The site on this bacterial DUF480 domain-containing protein poses a mixed chemical problem. Short stretches of helix and the loops between them present amides, hydroxyls, charged groups and exposed backbone, interspersed with a few aliphatic and aromatic side chains. A binder has to cover the nonpolar parts while replacing the hydrogen bonds that the polar parts would otherwise make with water. Every structure and outcome described here is computed, so nothing said about binding comes from a measurement.

The target sequence is: MDILLTDDEIRVLGCLMEKEMATPDYYPLTLNALTNACNQKSNREPVVSYDDDTVMYALNGLKERKLIRQSNLSRVAKYEQIFAEELKLVPREQAIICILLVRGPQTVGEIRSRTERLYAFSDLDEVQKTITNLEDMQLVTALPRQPGRKEARYTHLLSGKPQEKTVTTILRPKNDDTPHARESIDRIEELQQQIDELRREMQSLHEEFTTFKSQF

The starting design, a helical minibinder of 89 residues, is: MSEIEELIEDFAQSILFAIDDFTDEELDKINEKIMKKLKEIPLEDFSNEEIKEALEYKEKVYKRIKYKNSKKANEIYKEIFEYIKSKLS

Predicted structure:
Amino acid sequence: MDILLTDDEIRVLGCLMEKEMATPDYYPLTLNALTNACNQKSNREPVVSYDDDTVMYALNGLKERKLIRQSNLSRVAKYEQIFAEELKLVPREQAIICILLVRGPQTVGEIRSRTERLYAFSDLDEVQKTITNLEDMQLVTALPRQPGRKEARYTHLLSGKPQEKTVTTILRPKNDDTPHARESIDRIEELQQQIDELRREMQSLHEEFTTFKSQF
Amino acid sequence: MSEIEELIEDFAQSILFAIDDFTDEELDKINEKIMKKLKEIPLEDFSNEEIKEALEYKEKVYKRIKYKNSKKANEIYKEIFEYIKSKLS
């Protein structure tokens, strides 16, 4: 599967999937409703502040990929996702994909908790089996284990495969060479270097404390 | 469904997804967008019967949203209602 969606397209697609499952009586969505759904503060990670032009641009990209359709049956255009139909996803698979699109990487426990209003999983084993099916379809993958985390986290593959290397190298949008995009990449790299330095300092301080404590 | 009823449905969807998450200032922005669109509809071209039907439709939609129990959303709905009602001859 060669679908590579932008962050904005990921958010818009995820919101369409969410509202179809959670509020079917108010679906498909107008542009205004979809923009407000994207900008929700709850059930969204990160929280964004899209304007209508941003959402429309994402909708056009999704429509070009045949992942959404526009209905003009009324005077106001409405939008609905056809991604689930194109990939032949069943409801439990749709619920997991939806949560990963709107909230980013999740553990199995977080997936179960956060899908309750979309699909009622009976237990964590059903969630895990559904994740395994989605991995077999190459739609979801486990992230590399982060230090201090006990459980594996899963992410979608609609924006590309996660990199095995450090975060400092995965946030460069080579196809967007605007000064703003380059400034954002440079800022992220700087922050990552600061984090690494602070970690080294904390480790050194911890070692000094442990050595000091052992002398008594 | 009339153009007025379609706008009322668009507003209802917009508020439904925003009402528990947005500040009063953000809800005011949603209201401004809806009122701008509403004022672009040539309500003088509608009969009194069509306007009354749209007001009855608005009450039906309003009851569905009222369960969210938002004072701000209720104020916005009242403003929209009074504007449409003011066009009755």

In the starting model, the binder's first helix runs across the site, with further contacts from the following loop and the second and third helices. Each variant carries two mutations in the binder and is compared with the template, the best design up to that point.

The first variant changes aspartate 10 to asparagine and phenylalanine 22 to asparagine. Asp10, in the first helix, hydrogen-bonds to the target's Thr30 and Asn32, while Phe22, in the loop, rests against the target's Asn39. The predicted effect is strongly negative, and the template stays. The complex cannot be modelled reliably, so there are no new contacts to read. A neutral amide may be a poorer hydrogen-bond acceptor than the carboxylate, but the loss of the ring could matter as much.

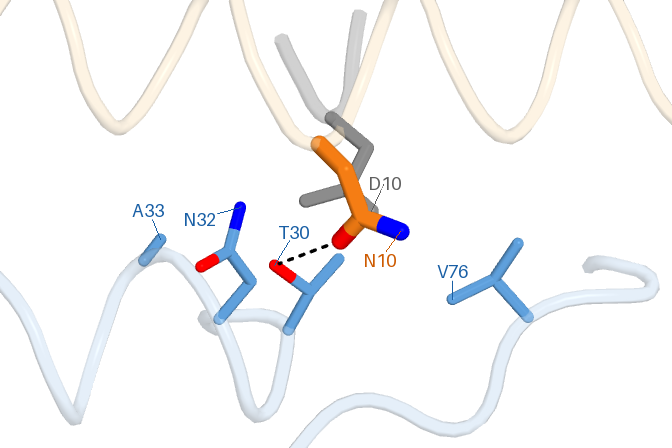
Aspartate 10 to asparagine near the target's Thr30, Asn32, Ala33 and Val76, with the old side chain gray, the new one orange and target residues blue. The close-ups each come from a single predicted structure, whose polar contacts are dashed; a bond that most other predictions lack is treated as absent in the text.

Aspartate 10 to asparagine is next paired with glutamate 26 to lysine. Besides Asp10's hydrogen bonds, this involves the salt bridge from Glu26, in the second helix, to the target's Lys41. The variant ranks far worse, again without a dependable binding geometry. The shared mutation casts suspicion on Asn10, though placing a lysine opposite the target's lysine is a plausible cause in itself.

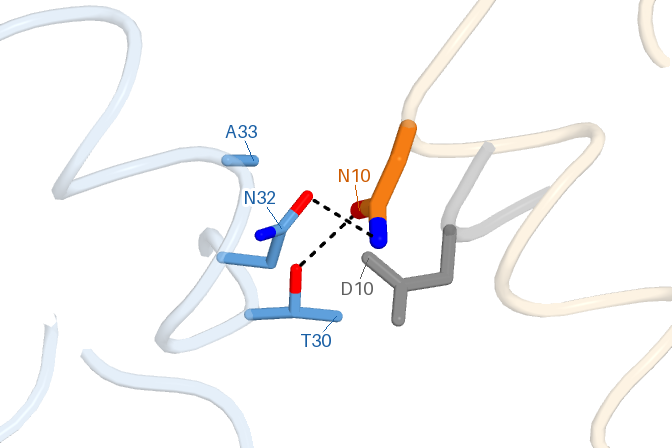
Aspartate 10 to asparagine, shown with the target's Thr30, Asn32 and Ala33.

Another variant takes asparagine 31 to serine, in the second helix, and lysine 66 to proline, in a loop after the third. Neither original residue touches the target consistently. The calculation favors it by a wide margin, and it becomes the template. Pro66 lies against the target's Tyr26, while Ser31 stays out of contact. Elsewhere the binder's Gln13 gains a hydrogen bond to the target's Thr30, its Ser14 meets the target's Asn32, and its Asp21 bonds to the backbone of the target's Lys41. Proline suits an aromatic neighbor and may stiffen the loop, although its contribution cannot be separated from the serine's.

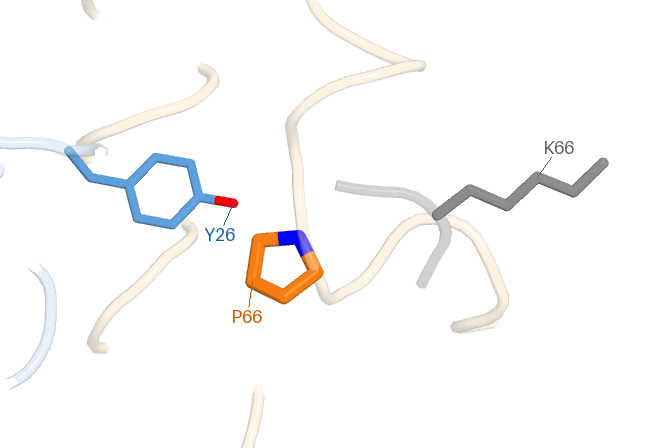
Lysine 66 to proline beside the target's Tyr26, with the old binder superposed on the new pose.

Within the first helix, glutamate 9 goes to isoleucine and phenylalanine 17 to tyrosine. Glu9 only grazes the target's Lys78, whereas Phe17 sits among the target's Lys19, Leu29, Ala33 and Ala37. The result is a large predicted loss, and neither mutation is kept. Ile9 remains marginal, and Tyr17 retains the ring's contacts while adding a hydrogen bond to the target's Thr23, so the contacts do not explain the drop. Possibly the hydroxyl is costly to bury, or removing a charge near the target's Lys78 hurts.

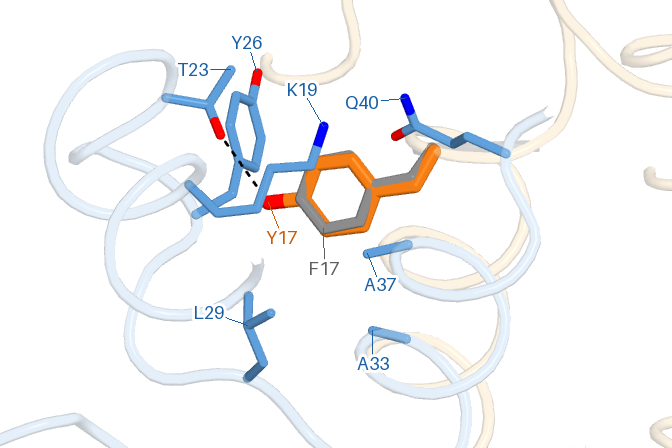
Phenylalanine 17 to tyrosine among the target's Lys19, Thr23, Tyr26, Leu29, Ala33, Ala37 and Gln40.

Phenylalanine 17 to asparagine is then combined with proline 66 to asparagine, replacing the ring in that largely nonpolar patch and the residue against the target's Tyr26. This variant is far inferior by the score. The binder shifts, and Asn17 hydrogen-bonds to the target's Thr30 and to the backbone of Tyr26, Pro28 and Thr30, the backbone groups used by the binder's Gln13 in the starting model. Asn66 has no lasting contact, and the binder's Glu6, Asp10 and Gln13 each lose one. The new bonds apparently cannot repay the lost nonpolar packing and the displaced helix.

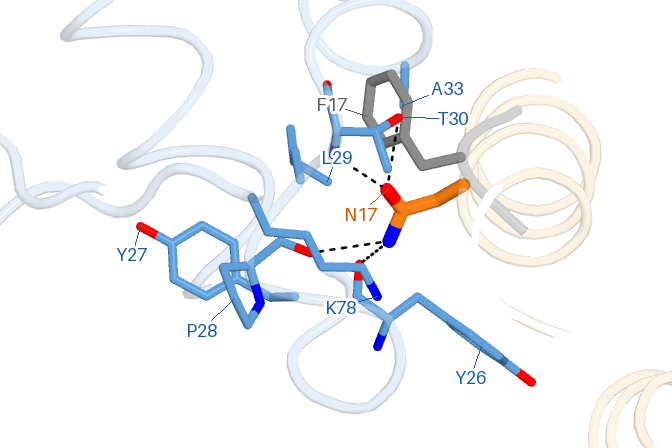
Phenylalanine 17 to asparagine near the target's Tyr26, Pro28, Leu29, Thr30 and Ala33, with the old binder superposed on the new pose.

The next variant changes leucine 16 to phenylalanine and lysine 52 to glutamate. Leu16, in the first helix, leans on the target's Tyr26, and Lys52, in the third, has no regular partner on the target. It ranks better and takes over as the template. Phe16 reaches both Thr23 and Tyr26 of the target, while Glu52 stays off the interface. The binder's Gln13, Ser14 and Phe17 gain interactions with the target's Tyr26, Asn36 and Gln40 respectively, though its Arg64 loses a backbone hydrogen bond to that tyrosine and Pro66 loses contact with it. The larger ring probably covers this edge better, but the charge reversal may also contribute.

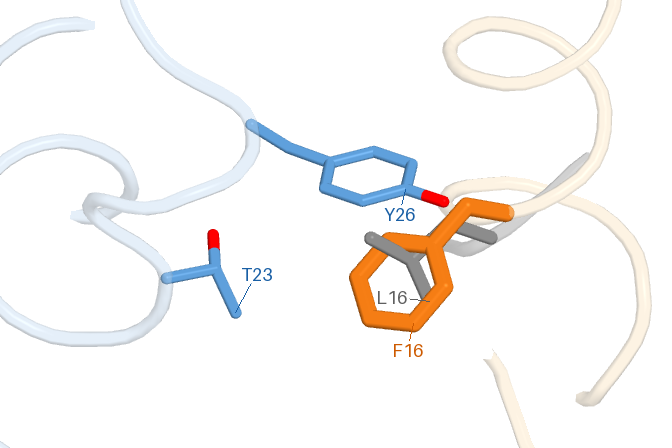
Leucine 16 to phenylalanine by the target's Thr23 and Tyr26, with the old binder superposed on the new pose.

Leucine 7 to glutamine comes with arginine 64 to isoleucine. Both original residues are peripheral, Leu7 brushing the target's Val76 and Arg64 its Tyr26. The pair is strongly disfavored by the calculation, which finds no trustworthy placement for the binder. Such light contacts hardly account for this. Leu7 may help hold the binder's helices together, and branched isoleucine may fit poorly in the third helix.

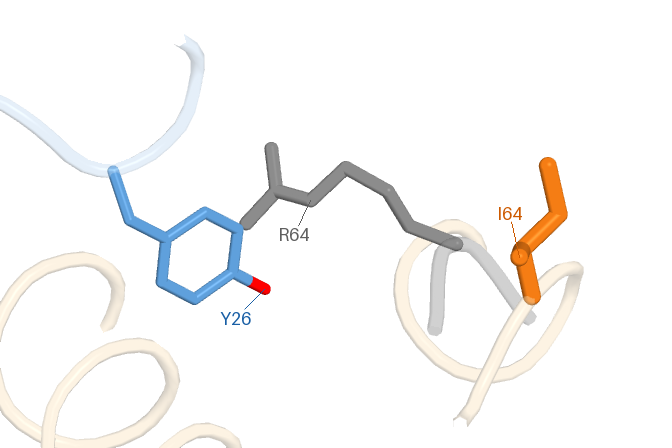
Arginine 64 to isoleucine near the target's Tyr26, with the variant overlaid on the earlier design's pose.

Isoleucine 15 to leucine and lysine 58 to tyrosine alter positions in the first and third helices that make no sustained contact with the target. The variant ranks much worse and is dropped. The new residues also stay clear, yet the binder's Asp10, Gln13 and Phe17 lose interactions with the target's Val76, Tyr26 and Gln40 respectively. This suggests an indirect effect, perhaps on how the bundle supports the first helix.

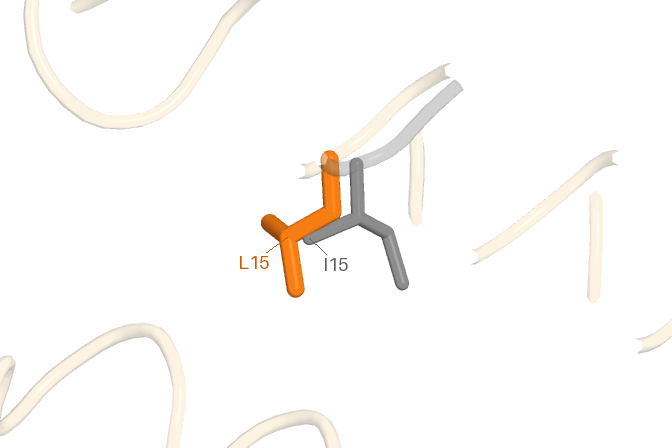
Isoleucine 15 to leucine, with no target residue near enough to be drawn.

Glutamine 13 to aspartate is tried alongside phenylalanine 22 to glutamate. Gln13 hydrogen-bonds to the target's Thr30 and to the backbone of Tyr26, Pro28 and Thr30, while Phe22 by now covers the target's Asn36, Asn39 and Gln40. A large predicted loss follows, and the binder's position becomes uncertain. Glutamine both donates and accepts hydrogen bonds, whereas the shorter aspartate only accepts them, which probably suits a run of backbone poorly. Exchanging the ring for a charge may compound this.

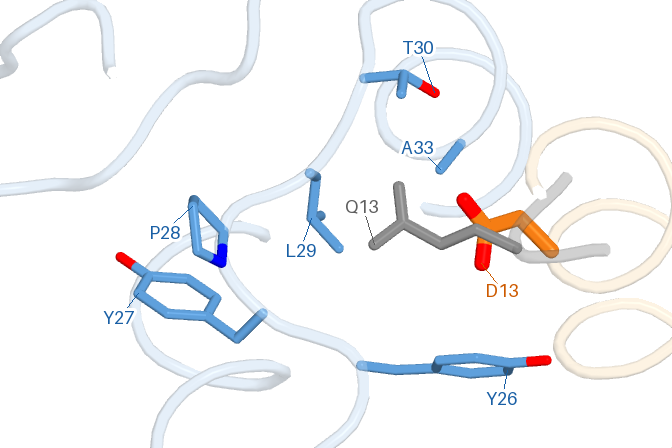
Glutamine 13 to aspartate with the target's Tyr26, Tyr27, Pro28, Leu29, Thr30 and Ala33.

Serine 14 then becomes tyrosine and phenylalanine 17 becomes glutamate. Ser14 touches the target's Asn32 and hydrogen-bonds to its Asn36, and Phe17 occupies the patch around the target's Leu29 and Ala33. The predicted effect is heavily negative, with no credible docked structure. Tyrosine is likely too bulky for the serine's place, and a carboxylate should be expensive to bury. All three replacements of Phe17 add polarity and accompany large losses, although none is tested alone.

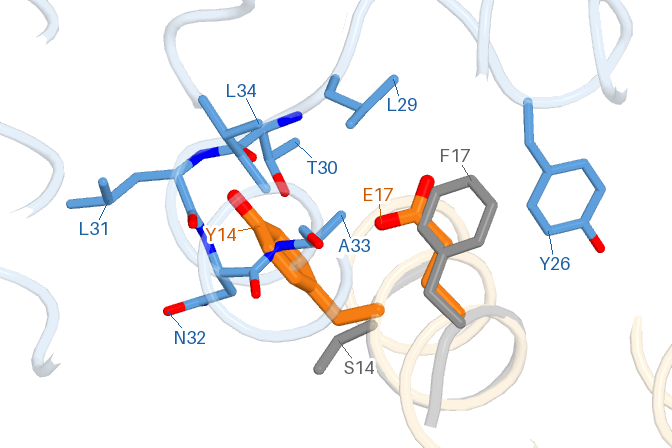
Phenylalanine 17 to glutamate and serine 14 to tyrosine near the target's Tyr26, Leu29, Thr30, Asn32 and Ala33, with the variant overlaid on the earlier design's pose.

In the loop after the first helix, aspartate 21 goes to histidine and phenylalanine 22 to asparagine. Asp21 hydrogen-bonds to the target's Ser42 and to the backbone of Lys41 and Ser42, and Phe22 lies over the neighboring amides. By the score this variant is greatly inferior, and its modelled arrangement is unreliable. Histidine probably cannot reproduce a compact carboxylate's hold on that loop. Phe22 has now been made polar in three poorly ranked variants, which suggests that its broad surface is useful.

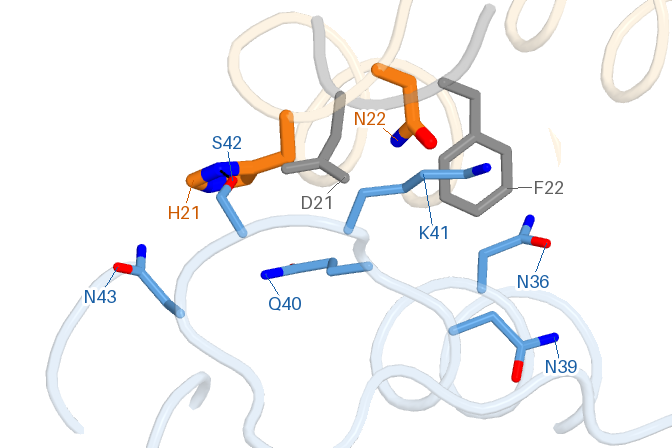
Aspartate 21 to histidine and phenylalanine 22 to asparagine, with the target's Asn36, Asn39, Gln40, Lys41, Ser42 and Asn43.

Alanine 18 to lysine is paired with arginine 64 to leucine. Ala18 sits against the target's Asn36, and Arg64 is at the fringe of its Tyr26. The calculation strongly disfavors the variant and leaves the binding mode unresolved. Lysine may crowd a close approach and bring positive charge toward the target's Lys19. Both aliphatic replacements of Arg64 also occur in losing variants, so the arginine may matter more than its light contact implies.

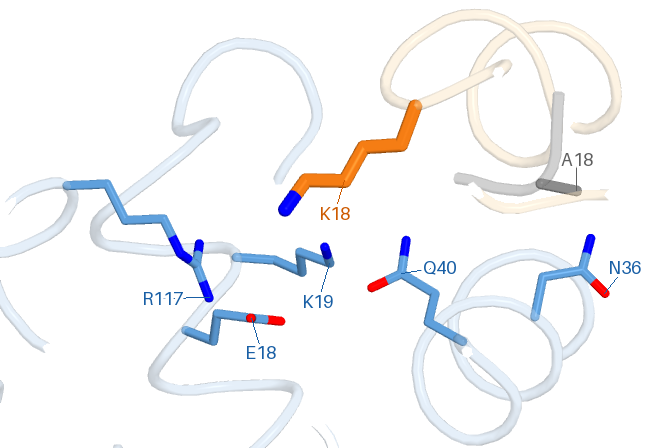
Alanine 18 to lysine near the target's Glu18, Lys19, Asn36, Gln40 and Arg117, with the variant overlaid on the earlier design's pose.

Glutamate 3 to tyrosine comes with phenylalanine 81 to tyrosine. Glu3, at the start of the first helix, lies against the target's Arg75, while Phe81, in the fourth, has no persistent target contact. There is a predicted gain, and both mutations enter the template. Tyr3 contacts the target's Arg75 and Val76, and Tyr81 remains outside the interface. The binder's Arg64 regains its bond to the backbone of the target's Tyr26, while Gln13 stops packing against that residue. An aromatic ring can lie along an arginine and also cover a valine, a likely advantage here, though Tyr81 may share the credit.

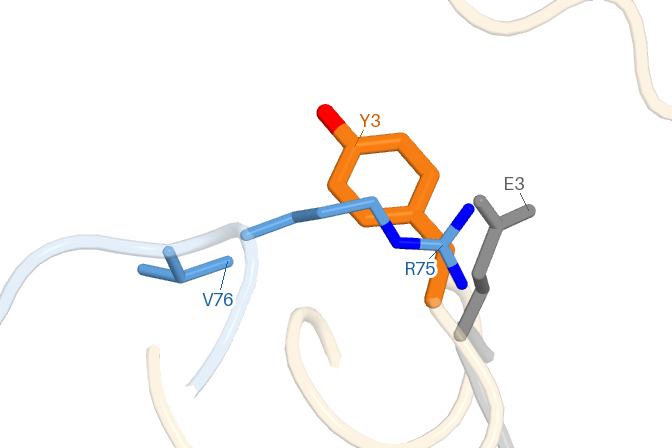
Glutamate 3 to tyrosine beside the target's Arg75 and Val76.

A further variant changes tyrosine 3 to glutamate and proline 42 to glycine. Tyr3 covers the target's Arg75 and Val76, and Pro42 is a loop residue without a stable target contact. It ranks far below the template and yields no convincing complex. Loss of the ring and a more flexible loop are both possible causes.

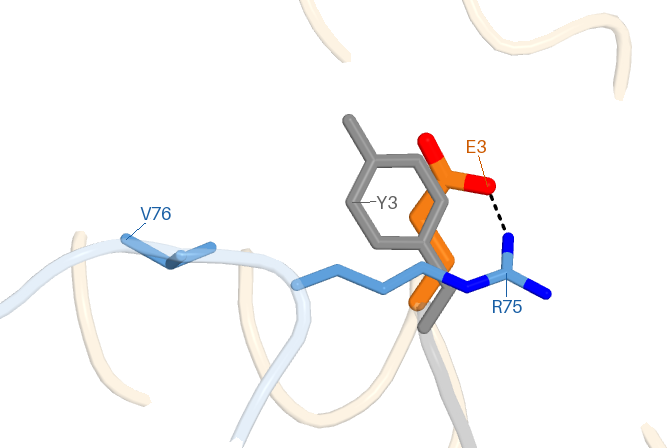
Tyrosine 3 to glutamate, shown with the target's Arg75 and Val76.

Tyrosine 3 to glutamate, at that same arginine and valine, is next joined by isoleucine 15 to leucine, off the interface. The predicted effect is large and negative. Glu3 only skims the target's Arg75, and Leu15 stays out of contact. The binder's Ser14 picks up the target's Ala33, but Phe17 loses its backbone hydrogen bond to the target's Gln40. That bond also disappeared in the earlier Leu15 variant, so either mutation could be responsible for the drop.

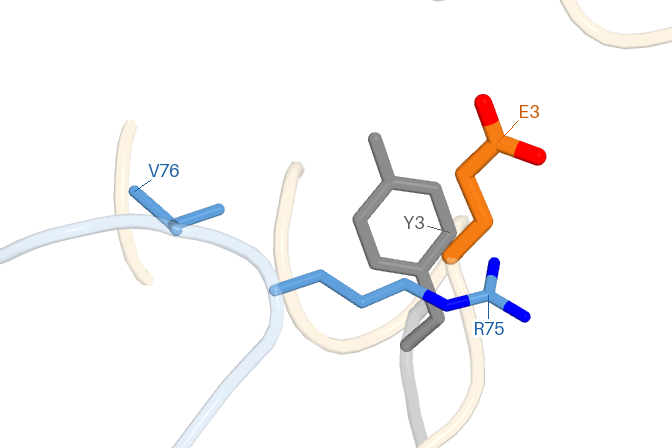
Tyrosine 3 to glutamate next to the target's Arg75 and Val76.

Tyrosine 3 to glutamate is also combined with aspartate 45 to glutamate, in a loop that does not regularly meet the target. This variant is much inferior by the score, and its placement is in doubt. Since the second mutation is conservative, losing the ring's contacts with the target's Arg75 and Val76 seems the likelier cause.

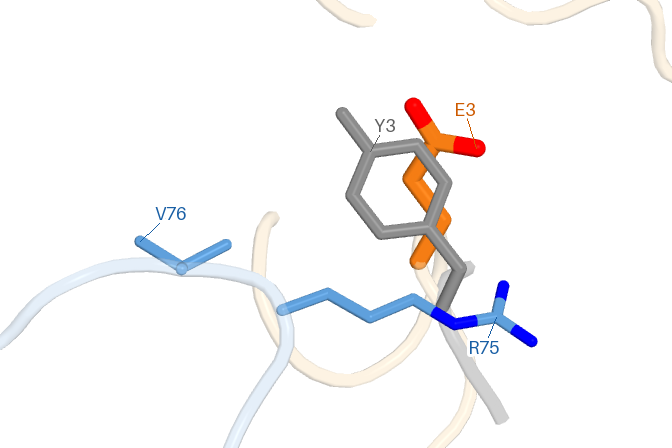
Tyrosine 3 to glutamate near the target's Arg75 and Val76.

Another pairing puts tyrosine 3 to glutamate with isoleucine 34 to methionine. Tyr3 has the same two partners, and Ile34, in the second helix, has no consistent one. The outcome is a large predicted loss, leaving the template unchanged. Glu3 forms a salt bridge with the target's Arg75 and Met34 reaches its Asn32, but the binder's Asp10 loses the target's Val76 and Phe17 loses its bond to the target's Gln40. Four different pairings with Glu3 all fare badly, suggesting that the ring is worth more than an exposed salt bridge.

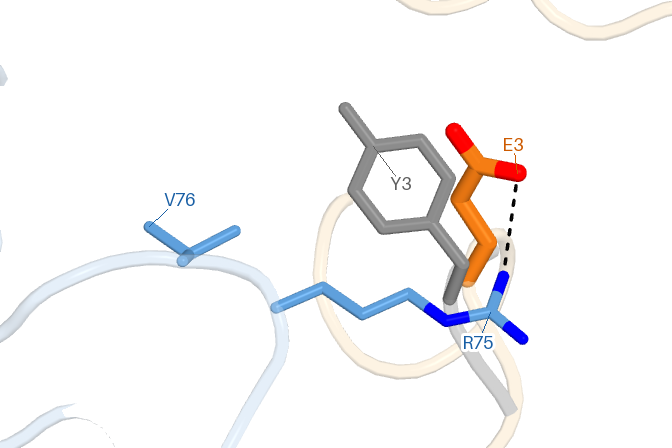
Tyrosine 3 to glutamate against the target's Arg75 and Val76.

The best design overall carries Tyr3, Phe16, Ser31, Glu52, Pro66 and Tyr81. It ranks far better than the start, and its interface is predicted with confidence, with Pro66 back against the target's Tyr26.

Its sequence is: MSYIEELIEDFAQSIFFAIDDFTDEELDKISEKIMKKLKEIPLEDFSNEEIEEALEYKEKVYKRIPYKNSKKANEIYKEIYEYIKSKLS

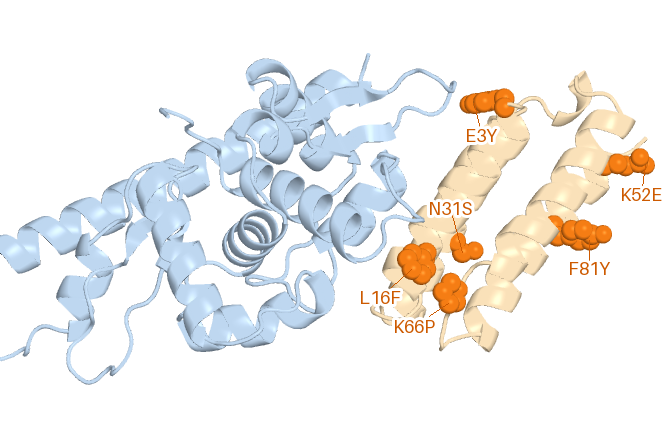
The whole final complex, with the target pale blue, the binder pale orange and side chains that differ from the start as orange spheres.

For this target, the predictions favor a helix that combines aromatic cover with well-placed polar groups, bearing in mind that every mutation was tested in a pair. The rings are the binder's Tyr3 on the target's Arg75 and Val76, Phe16 on its Thr23 and Tyr26, Phe17 on its Lys19, Leu29 and Ala33, and Phe22 over its Asn36, Asn39 and Gln40. Between them, the models favor a carboxylate at binder position 10 for the target's Thr30 and Asn32, a glutamine at 13 for the backbone from Tyr26 to Thr30, small residues at 14 and 18 against Asn36, and an aspartate at 21 for Lys41 and Ser42.

Around this core, the binder keeps Glu6 at the backbone of the target's Arg75 and Val76, Glu26 and Lys33 in salt bridges with the target's Lys41 and Asp52, and Arg64 and Pro66 beside the target's Tyr26. The calculations argue against polar replacements at binder positions 17 and 22, glutamate at 3, bulk at 14 or 18, and assuming that residues off the interface, such as Ile15, are free to change. An added hydrogen bond or salt bridge does not by itself bring a predicted gain.